The target is an ankyrin repeat domain-containing protein from Gammaproteobacteria.

Target sequence: MMNDEIEHNYQFERLLTAVLDEPEKVPAIVSEDRSILEERNCCDETALHWLAIENQLEGIALLRGLGAKISPWAIAHAIEAGSLDAVALMLELGGEPELEVCKKYLENRFWKLTKNQKRLVRSYFKQYGYEI

Starting nanobody, numbered sequentially along the chain: EVQLVESGGGLVQPGGSLRLSCAASGGTSRFNRMGWFRQAPGKEREFVAAILMNSGNTAYADSVKGRFTISADNSKNTAYLQMNSLKPEDTAVYYCAKLPSDDSWDWGQGTLVTVSS

Predicted starting complex, target first:
């Protein structure tokens, strides 16, 4: 179990570091073993999920273009973190939100969204056929 | 397994300062959200501050805005809480935490801060 966790953490970190520092190498890394796209860190986040929380749009688009999944948690956590450009991008790229979680995080979050930001998030969701 | 260790608590007079540290150990994978919570005797644990480790985006409880500053050192997987202008009401056990995918926060053991003359 510990050895497995160390390996998963290493693979997560290897992919994330490449996305942030050497994005041109990412397609080759993924072609070696596509399962790296879904490796998770100690908080159960994939690299795309981590990038979404941190509002890292180029990384999200890069990984999604290579077949990475957009977790409903990634959308919800991006809302909670105020990473609203990432929310819009993930919806545009076909991410499917978990509505009840997103409603909760829109209202009960640590990073307090302004009234206008909340309105913007609801507008993004409505654009793709969701109501929150 | 990544474990969080708080340090830097102690006894300080009103108006004083303390700096708390929260270091993650037991792994090398990055995570993005760390936060500080506190619990005074007989009260519920309350949010104090949070940070996104990479971007540095911060959030604060209203009761500490302007007095506390959260920061991060990504190279050490460490978050810091600089507490200035401390008041007796800040007396509490301070916990750092990382937030996984659900509401189950993973807490450290806590560090006691006592503000008293």
């Amino acid at each position: 179990m510990m050895n497995d966790e160390i390996e998963h953490n290493y693979q997560f970190e290897r992919l994330l570091t490449a996305v942030l520092d050497e994005p041109e190498k990412v397609p080759a890394i993924v072609s070696e073993d596509r399962s790296i796209l879904e490796e998770r860190n100690c908080c159960d986040e994939t690299a795309l999920h981590w990038l979404a929380i941190e509002n890292q749009l180029e990384g999200i688009a890069l990984l999604r273009g290579l077949g990475a999944k957009i977790s409903p948690w990634a959308i919800a956590h991006a809302i909670e973190a105020g990473s609203l450009d990432a929310v819009a991008l993930m919806l545009e790229l076909g991410g499917e939100p978990e509505l009840e979680v997103c409603k909760k995080y829109l209202e009960n979050r640590f990073w307090k969204l302004t009234k206008n930001q909340k309105r913007l998030v609801r507008s993004y969701f409505k654009q793709y056929g969701y109501e929150i | 397994e990544v474990q969080l260790v708080e340090s830097g608590g102690g006894l300080v007079q009103p108006g004083g300062s303390l700096r708390l540290s929260c270091a993650a150990s037991g792994g090398t994978s990055r995570f993005n959200r760390m936060g500080w919570f506190r619990q005074a005797p007989g009260k519920e644990r309350e949010f104090v501050a949070a940070i996104l480790m990479n971007s540095g985006n911060t959030a604060y409880a209203d009761s500490v805005k302007g007095r506390f500053t959260i920061s991060a050192d990504n190279s050490k997987n460490t978050a810091y809480l600089q507490m200035n202008s401390l008041k007796p009401e800040d007396t509490a056990v301070y916990y750092c935490a990382k937030l996984p995918s659900d509401d189950s926060w993973d807490w450290g053991q806590g560090t006691l801060v006592t503000v008293s003359s």

All structures and binding changes here are computed predictions, not measurements.

The first variant carries A50S, at a CDR2 alanine of the binder that rests against target W111. With this substitution, predicted affinity falls sharply, and no reliable bound arrangement emerges. A plausible reason is that a hydroxyl is costly to bury against a tryptophan ring, where a methyl group sits comfortably. The starting design is retained.

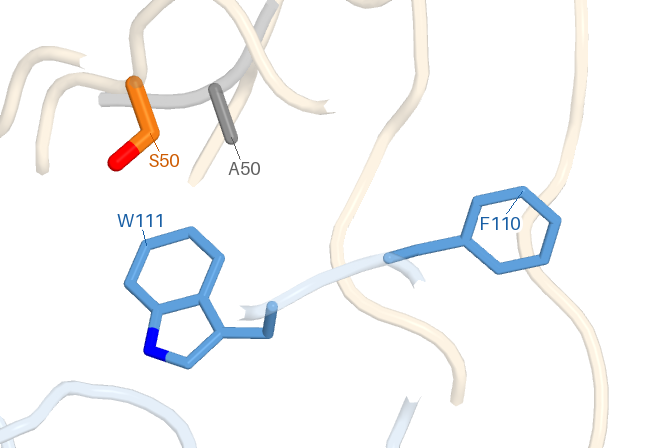
A50S beside target F110 and W111, with the old side chain in gray, the new one in orange and target residues in blue. Each close-up shows one of several predicted models, with close polar atoms joined by dashes; the discussion ignores those that don't recur across predictions.

Next comes R30S+N32P+N54R+P100R. In the binder's CDR1, R30 forms a salt bridge with target E13 and contacts L16, T17 and N41, while N32 touches target W50, I53 and E54. Binder N54 lies against target W50 and E54, and binder P100 against target C43. For this variant, the predicted strength of binding grows, making it the best design so far.

S30 keeps the backbone hydrogen bonds to target E13 and N41 and hydrogen-bonds to E13 in place of the salt bridge. P32 adds contact with target E45, R54 reaches target L20, and R100 bonds to the backbone of target C42. Binder R33 also gains a salt bridge to target E45. Proline may stiffen CDR1, and arginine may suit this acidic surface, but no single substitution can be credited.

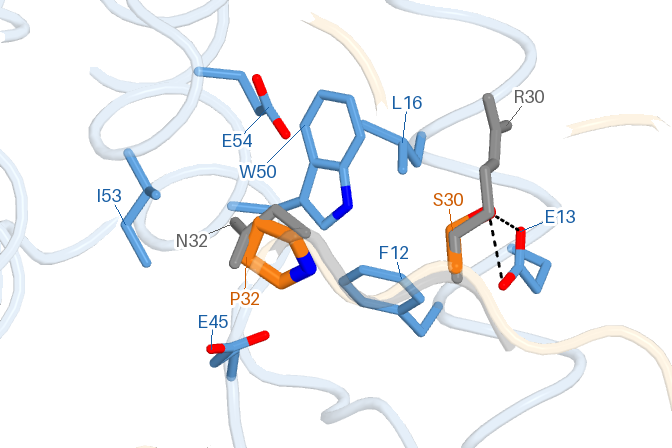
R30S and N32P with target F12, E13, L16, E45, W50, I53 and E54.

In T28S+S101A, the first position is a binder threonine whose backbone bonds to target N9. The second is a CDR3 serine that hydrogen-bonds to the backbone of target C43 and D44. The predicted effect on binding is favorable, and both substitutions are carried forward. S28 makes no lasting contact, while A101 preserves the backbone pairing with target C43 and nestles against D44 and E45. The serine hydroxyl appears dispensable, and a methyl may fit more easily, although the substitutions are not tested separately.

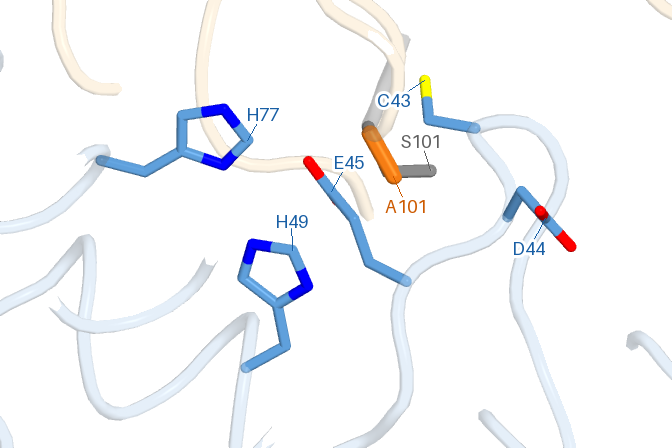
S101A with target C43, D44, E45, H49 and H77.

F31I replaces a binder ring that lies against target C42 and C43. In the prediction, this variant underperforms the best design so far and is set aside. Isoleucine touches the same cysteines, but neighboring binder S29 loses contact with target N9 and N41, along with its bond to the C42 backbone. The cost may therefore come from disturbing the surrounding loop.

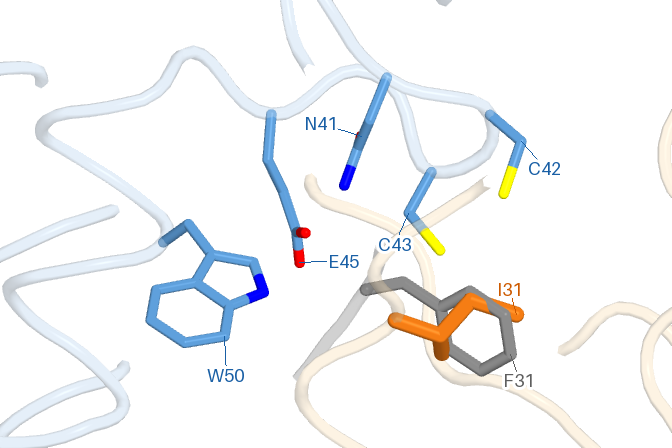
F31I with target N41, C42, C43, E45 and W50.

S29F+N57R alters both CDR1 and CDR2. Binder S29 hydrogen-bonds to target N9 and the C42 backbone, and binder N57 bonds with target A81 and W111. The binder ends up with weaker predicted binding, so neither substitution is kept. R57 adds a bond to the backbone of target K112 and leans on W111, but F29 finds no stable partner. Losing the serine's hydrogen bonds may outweigh whatever arginine offers.

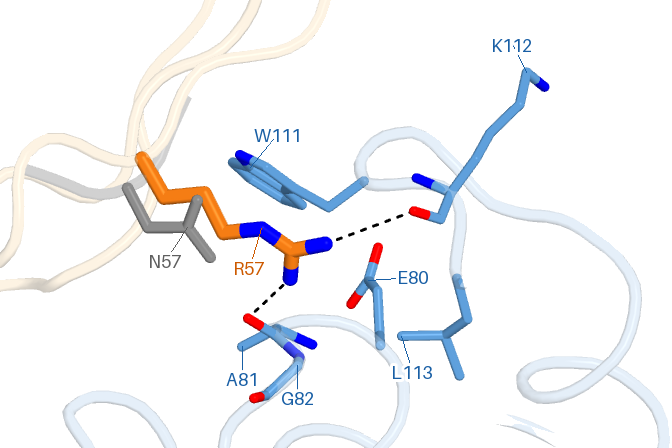
N57R with target E80, A81, G82, W111, K112 and L113.

S29F is then tried alone, removing the same hydroxyl from beside target N9 and C42. Predicted affinity falls, and the serine stays. This time the ring does touch N9 and C42, but it cannot hydrogen-bond to them and seems a poor match for this polar spot. Phenylalanine could thus account for the previous loss, leaving the effect of N57R unresolved.

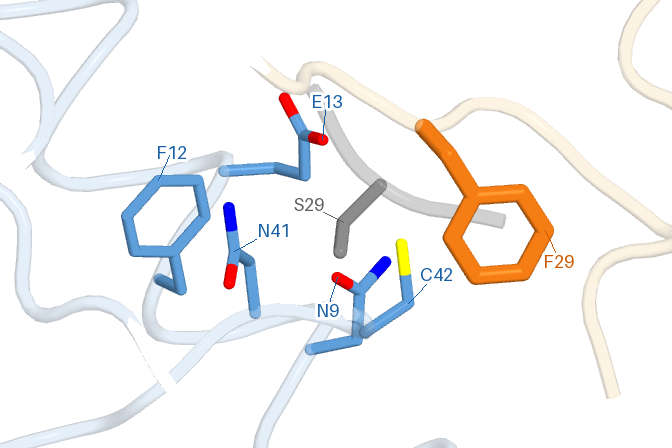
S29F with target N9, F12, E13, N41 and C42.

R33V+A50V+R54G+A59P reaches across the binding face. Binder R33 forms salt bridges with target E45 and E80, and binder R54 lies along target L20, W50 and E54. Binder A50 meets target W111, while A59 meets both F110 and W111. Modelled binding strength shrinks drastically, with no dependable complex to inspect, and the variant is discarded. Lost charge pairing, lost arginine packing and crowding near the target's aromatic rings are all plausible causes that cannot be separated here.

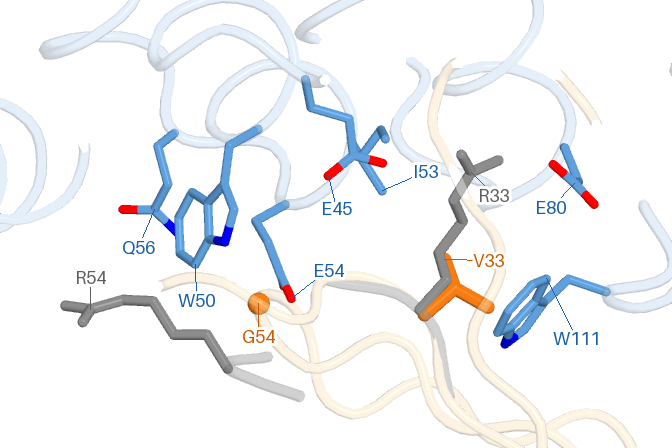
R33V and R54G, laid onto the earlier design's pose, with target E45, W50, I53, E54, Q56, E80 and W111.

L99G removes a CDR3 side chain that only grazes target C43, E45 and E80. The computed effect on binding is favorable, and this becomes the best design so far. Glycine itself makes little contact, but binder D102 now rests on target W73 and the backbone of binder S28 bonds to target N9, while a few other contacts fade. Removing bulk or adding backbone freedom may let CDR3 settle better, which shows how a residue can matter while hardly touching the target.

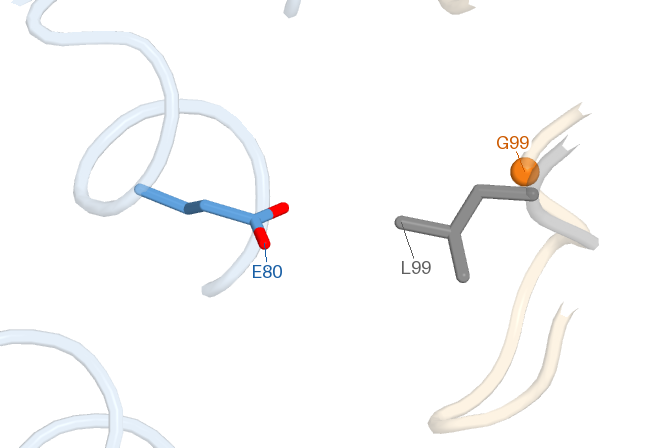
L99G with target E80.

The next variant is S30A+R33Q+L52W+D103Q. Binder S30 hydrogen-bonds to target E13, R33 pairs with target E45 and E80, and L52 sits against target A81 and W111. Binder D103 forms salt bridges with target K104 and R109 and a hydrogen bond with Y105. The variant is predicted to underperform the best design so far by a wide margin, yields no credible bound structure, and is dropped. Glutamine cannot reproduce either charge, alanine lacks the hydroxyl, and tryptophan may be too large. Any of these could contribute.

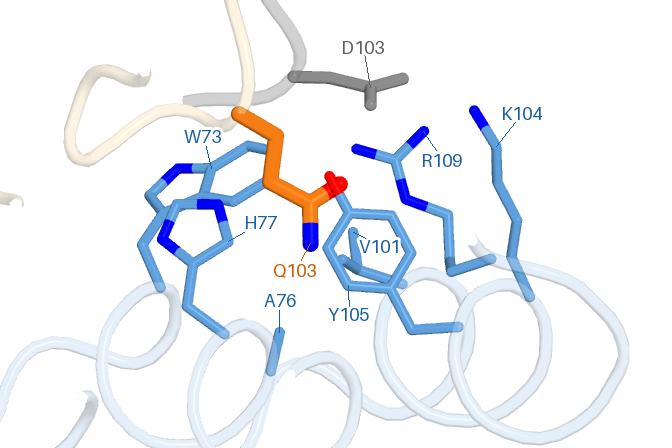
D103Q, laid onto the earlier design's pose, with target W73, A76, H77, V101, K104, Y105 and R109.

S29I returns to the binder serine that bonds to target N9 and C42. The binder is expected to bind about as well as before, and S29 is retained. I29 gives up those bonds, but its backbone forms one with target E13, which may compensate. The hydroxyl is therefore not essential, and phenylalanine's cost probably also involves its size or shape.

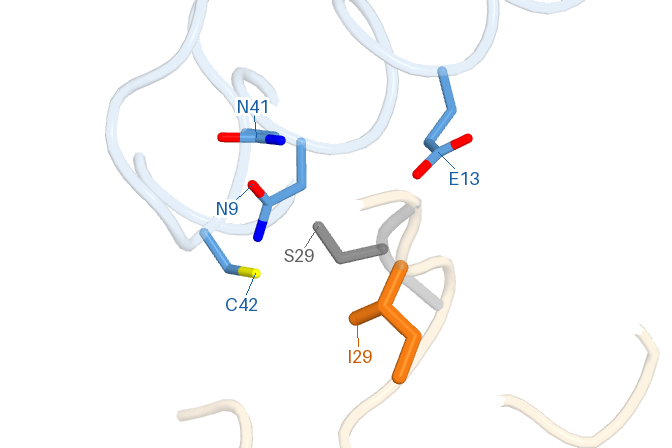
S29I with target N9, E13, N41 and C42.

S29F+F31I combines substitutions at that serine and at the binder ring covering target C42 and C43. Predicted affinity falls, and the pair is not adopted. F29 touches target N9 and C42 without hydrogen bonds, I31 still meets the cysteines, and binder P32 and R100 lose packing on target E54 and C43, respectively. A smaller residue at 31 apparently does not make a ring at 29 acceptable.

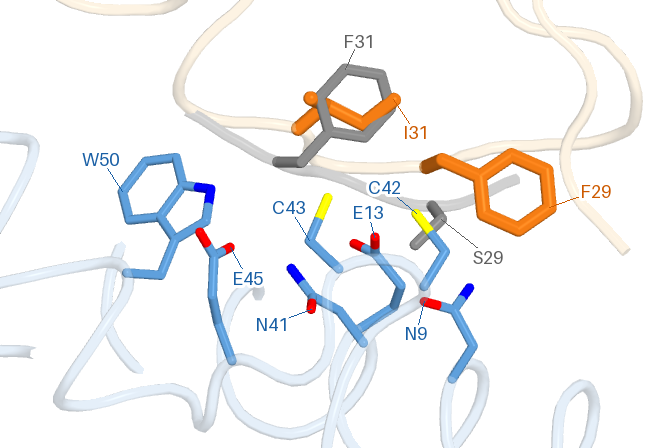
F31I and S29F with target N9, E13, N41, C42, C43, E45 and W50.

S30I+S55N replaces binder serines that hydrogen-bond to target glutamates, S30 to E13 and S55 to E54. Computed binding strength shrinks, so both serines stay. N55 remains bonded to target E54. I30 gains packing on target L16 and W50 but no longer bonds to E13, and binder S29 lets go of the target C42 backbone. The lost polar contacts are a likely cause, though N55 may share responsibility.

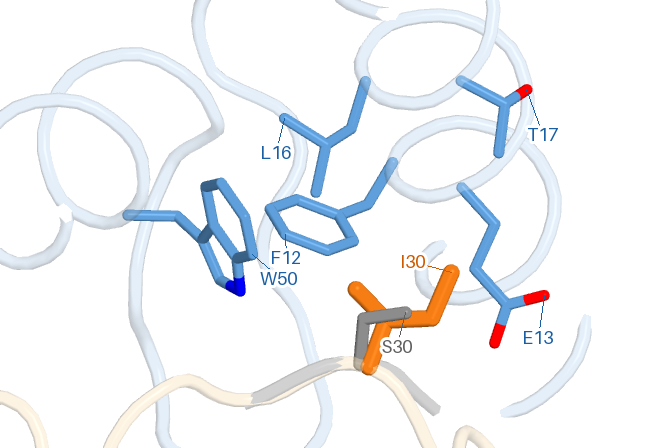
S30I with target F12, E13, L16, T17 and W50.

A101M lengthens the small binder side chain tucked against target D44 and E45. The predicted effect is strongly unfavorable, and alanine remains. Methionine keeps the backbone pairing with target C43 and reaches H49, W73 and H77, but loses contact with E45. Touching more of the target need not mean fitting better: this side chain may crowd a space suited to alanine or serine.

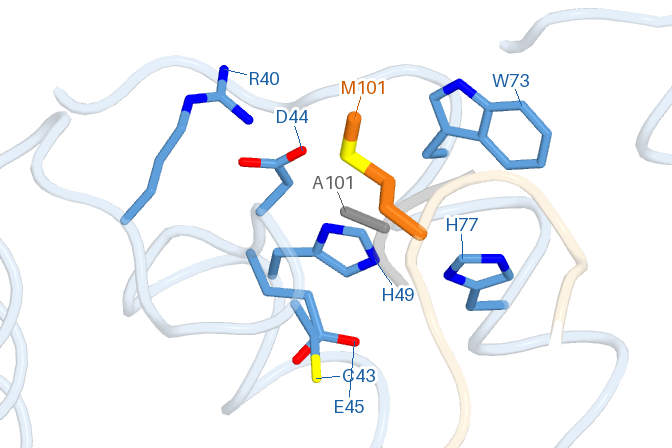
A101M with target R40, C43, D44, E45, H49, W73 and H77.

F31I is tried again at the ring against target C42 and C43, now in a binder containing G99. Its predicted binding parallels that of the best design so far, which keeps F31. Isoleucine again touches the cysteines. Binder K98 gains a bond to the target C42 backbone as R100 loses one, and this time S29 holds its contacts. That may explain the difference from the earlier attempt, and it suggests that a substitution's effect depends on its background.

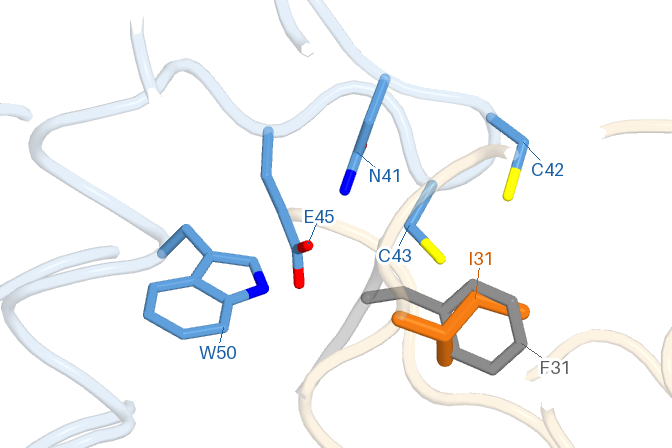
F31I with target N41, C42, C43, E45 and W50.

I51M changes a CDR2 residue that only brushes target W111. Predicted binding is essentially unchanged, and I51 stays. Methionine is just as peripheral, consistent with a side chain that contributes little to the interface. Binder D103 loses its salt bridge to target R109 without evident cost.

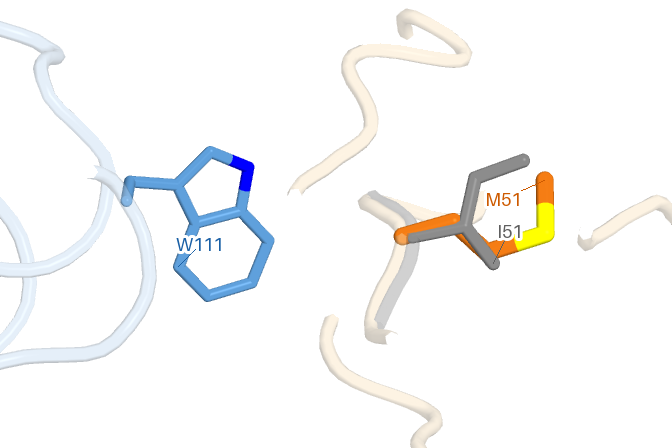
I51M with target W111.

R33G+R54K replaces the binder arginine paired with target E45 and E80 and the one lying along target L20, W50 and E54. Predicted affinity falls steeply, and the variant is rejected. G33 has no persistent contact, whereas K54 keeps its charge and still touches target W50 and E54, trading L20 for Q56. Losing the salt bridges is the likelier cause. Every variant lacking R33 fares far worse in the predictions, although each also carries other substitutions.

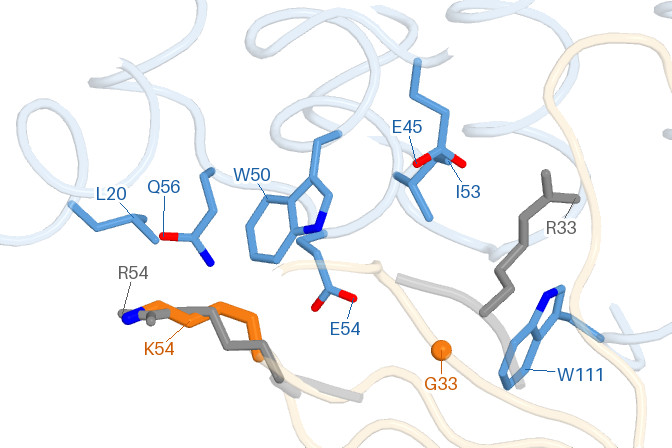
R54K and R33G with target L20, E45, W50, I53, E54, Q56 and W111.

The best design overall carries T28S+R30S+N32P+N54R+L99G+P100R+S101A. It is predicted to bind far better than the starting nanobody, with a confidently modelled interface.

Final sequence: EVQLVESGGGLVQPGGSLRLSCAASGGSSSFPRMGWFRQAPGKEREFVAAILMRSGNTAYADSVKGRFTISADNSKNTAYLQMNSLKPEDTAVYYCAKGRADDSWDWGQGTLVTVSS

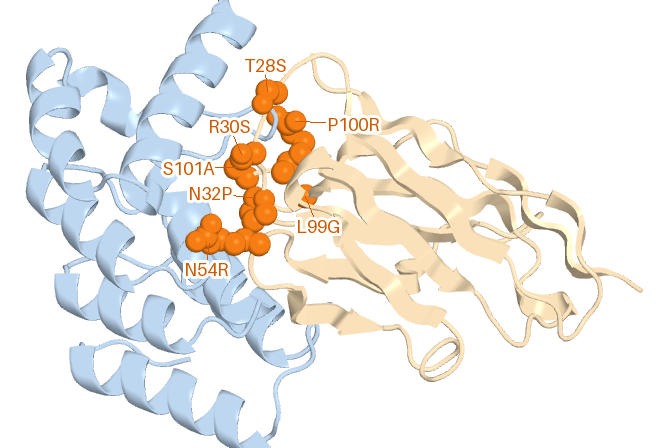
The final complex, with the target in pale blue, the binder in pale orange and side chains that differ from the start as orange spheres.

Against this target, the predictions favor complementary charges, compact polar residues and close nonpolar packing. They support keeping binder R33 opposite target E45 and E80, and an acidic residue at binder 103 near target K104 and R109. Serines at binder 29 and 30 suit the polar patch around target N9, E13 and N41, while S55 bonds to target E54. Binder F31 covers the target's cysteines, and P32 and R54 lie against target W50 and E54. Target F110 and W111 call for nonpolar partners, supplied by binder F37, F47, A50, L52, A59 and W105.

In CDR3, the predictions favor glycine at 99 and a small residue at 101, whose backbone pairs with target C43. They argue against a hydroxyl at binder 50, phenylalanine at 29, a long side chain at 101, and combinations that strip the charge from 33.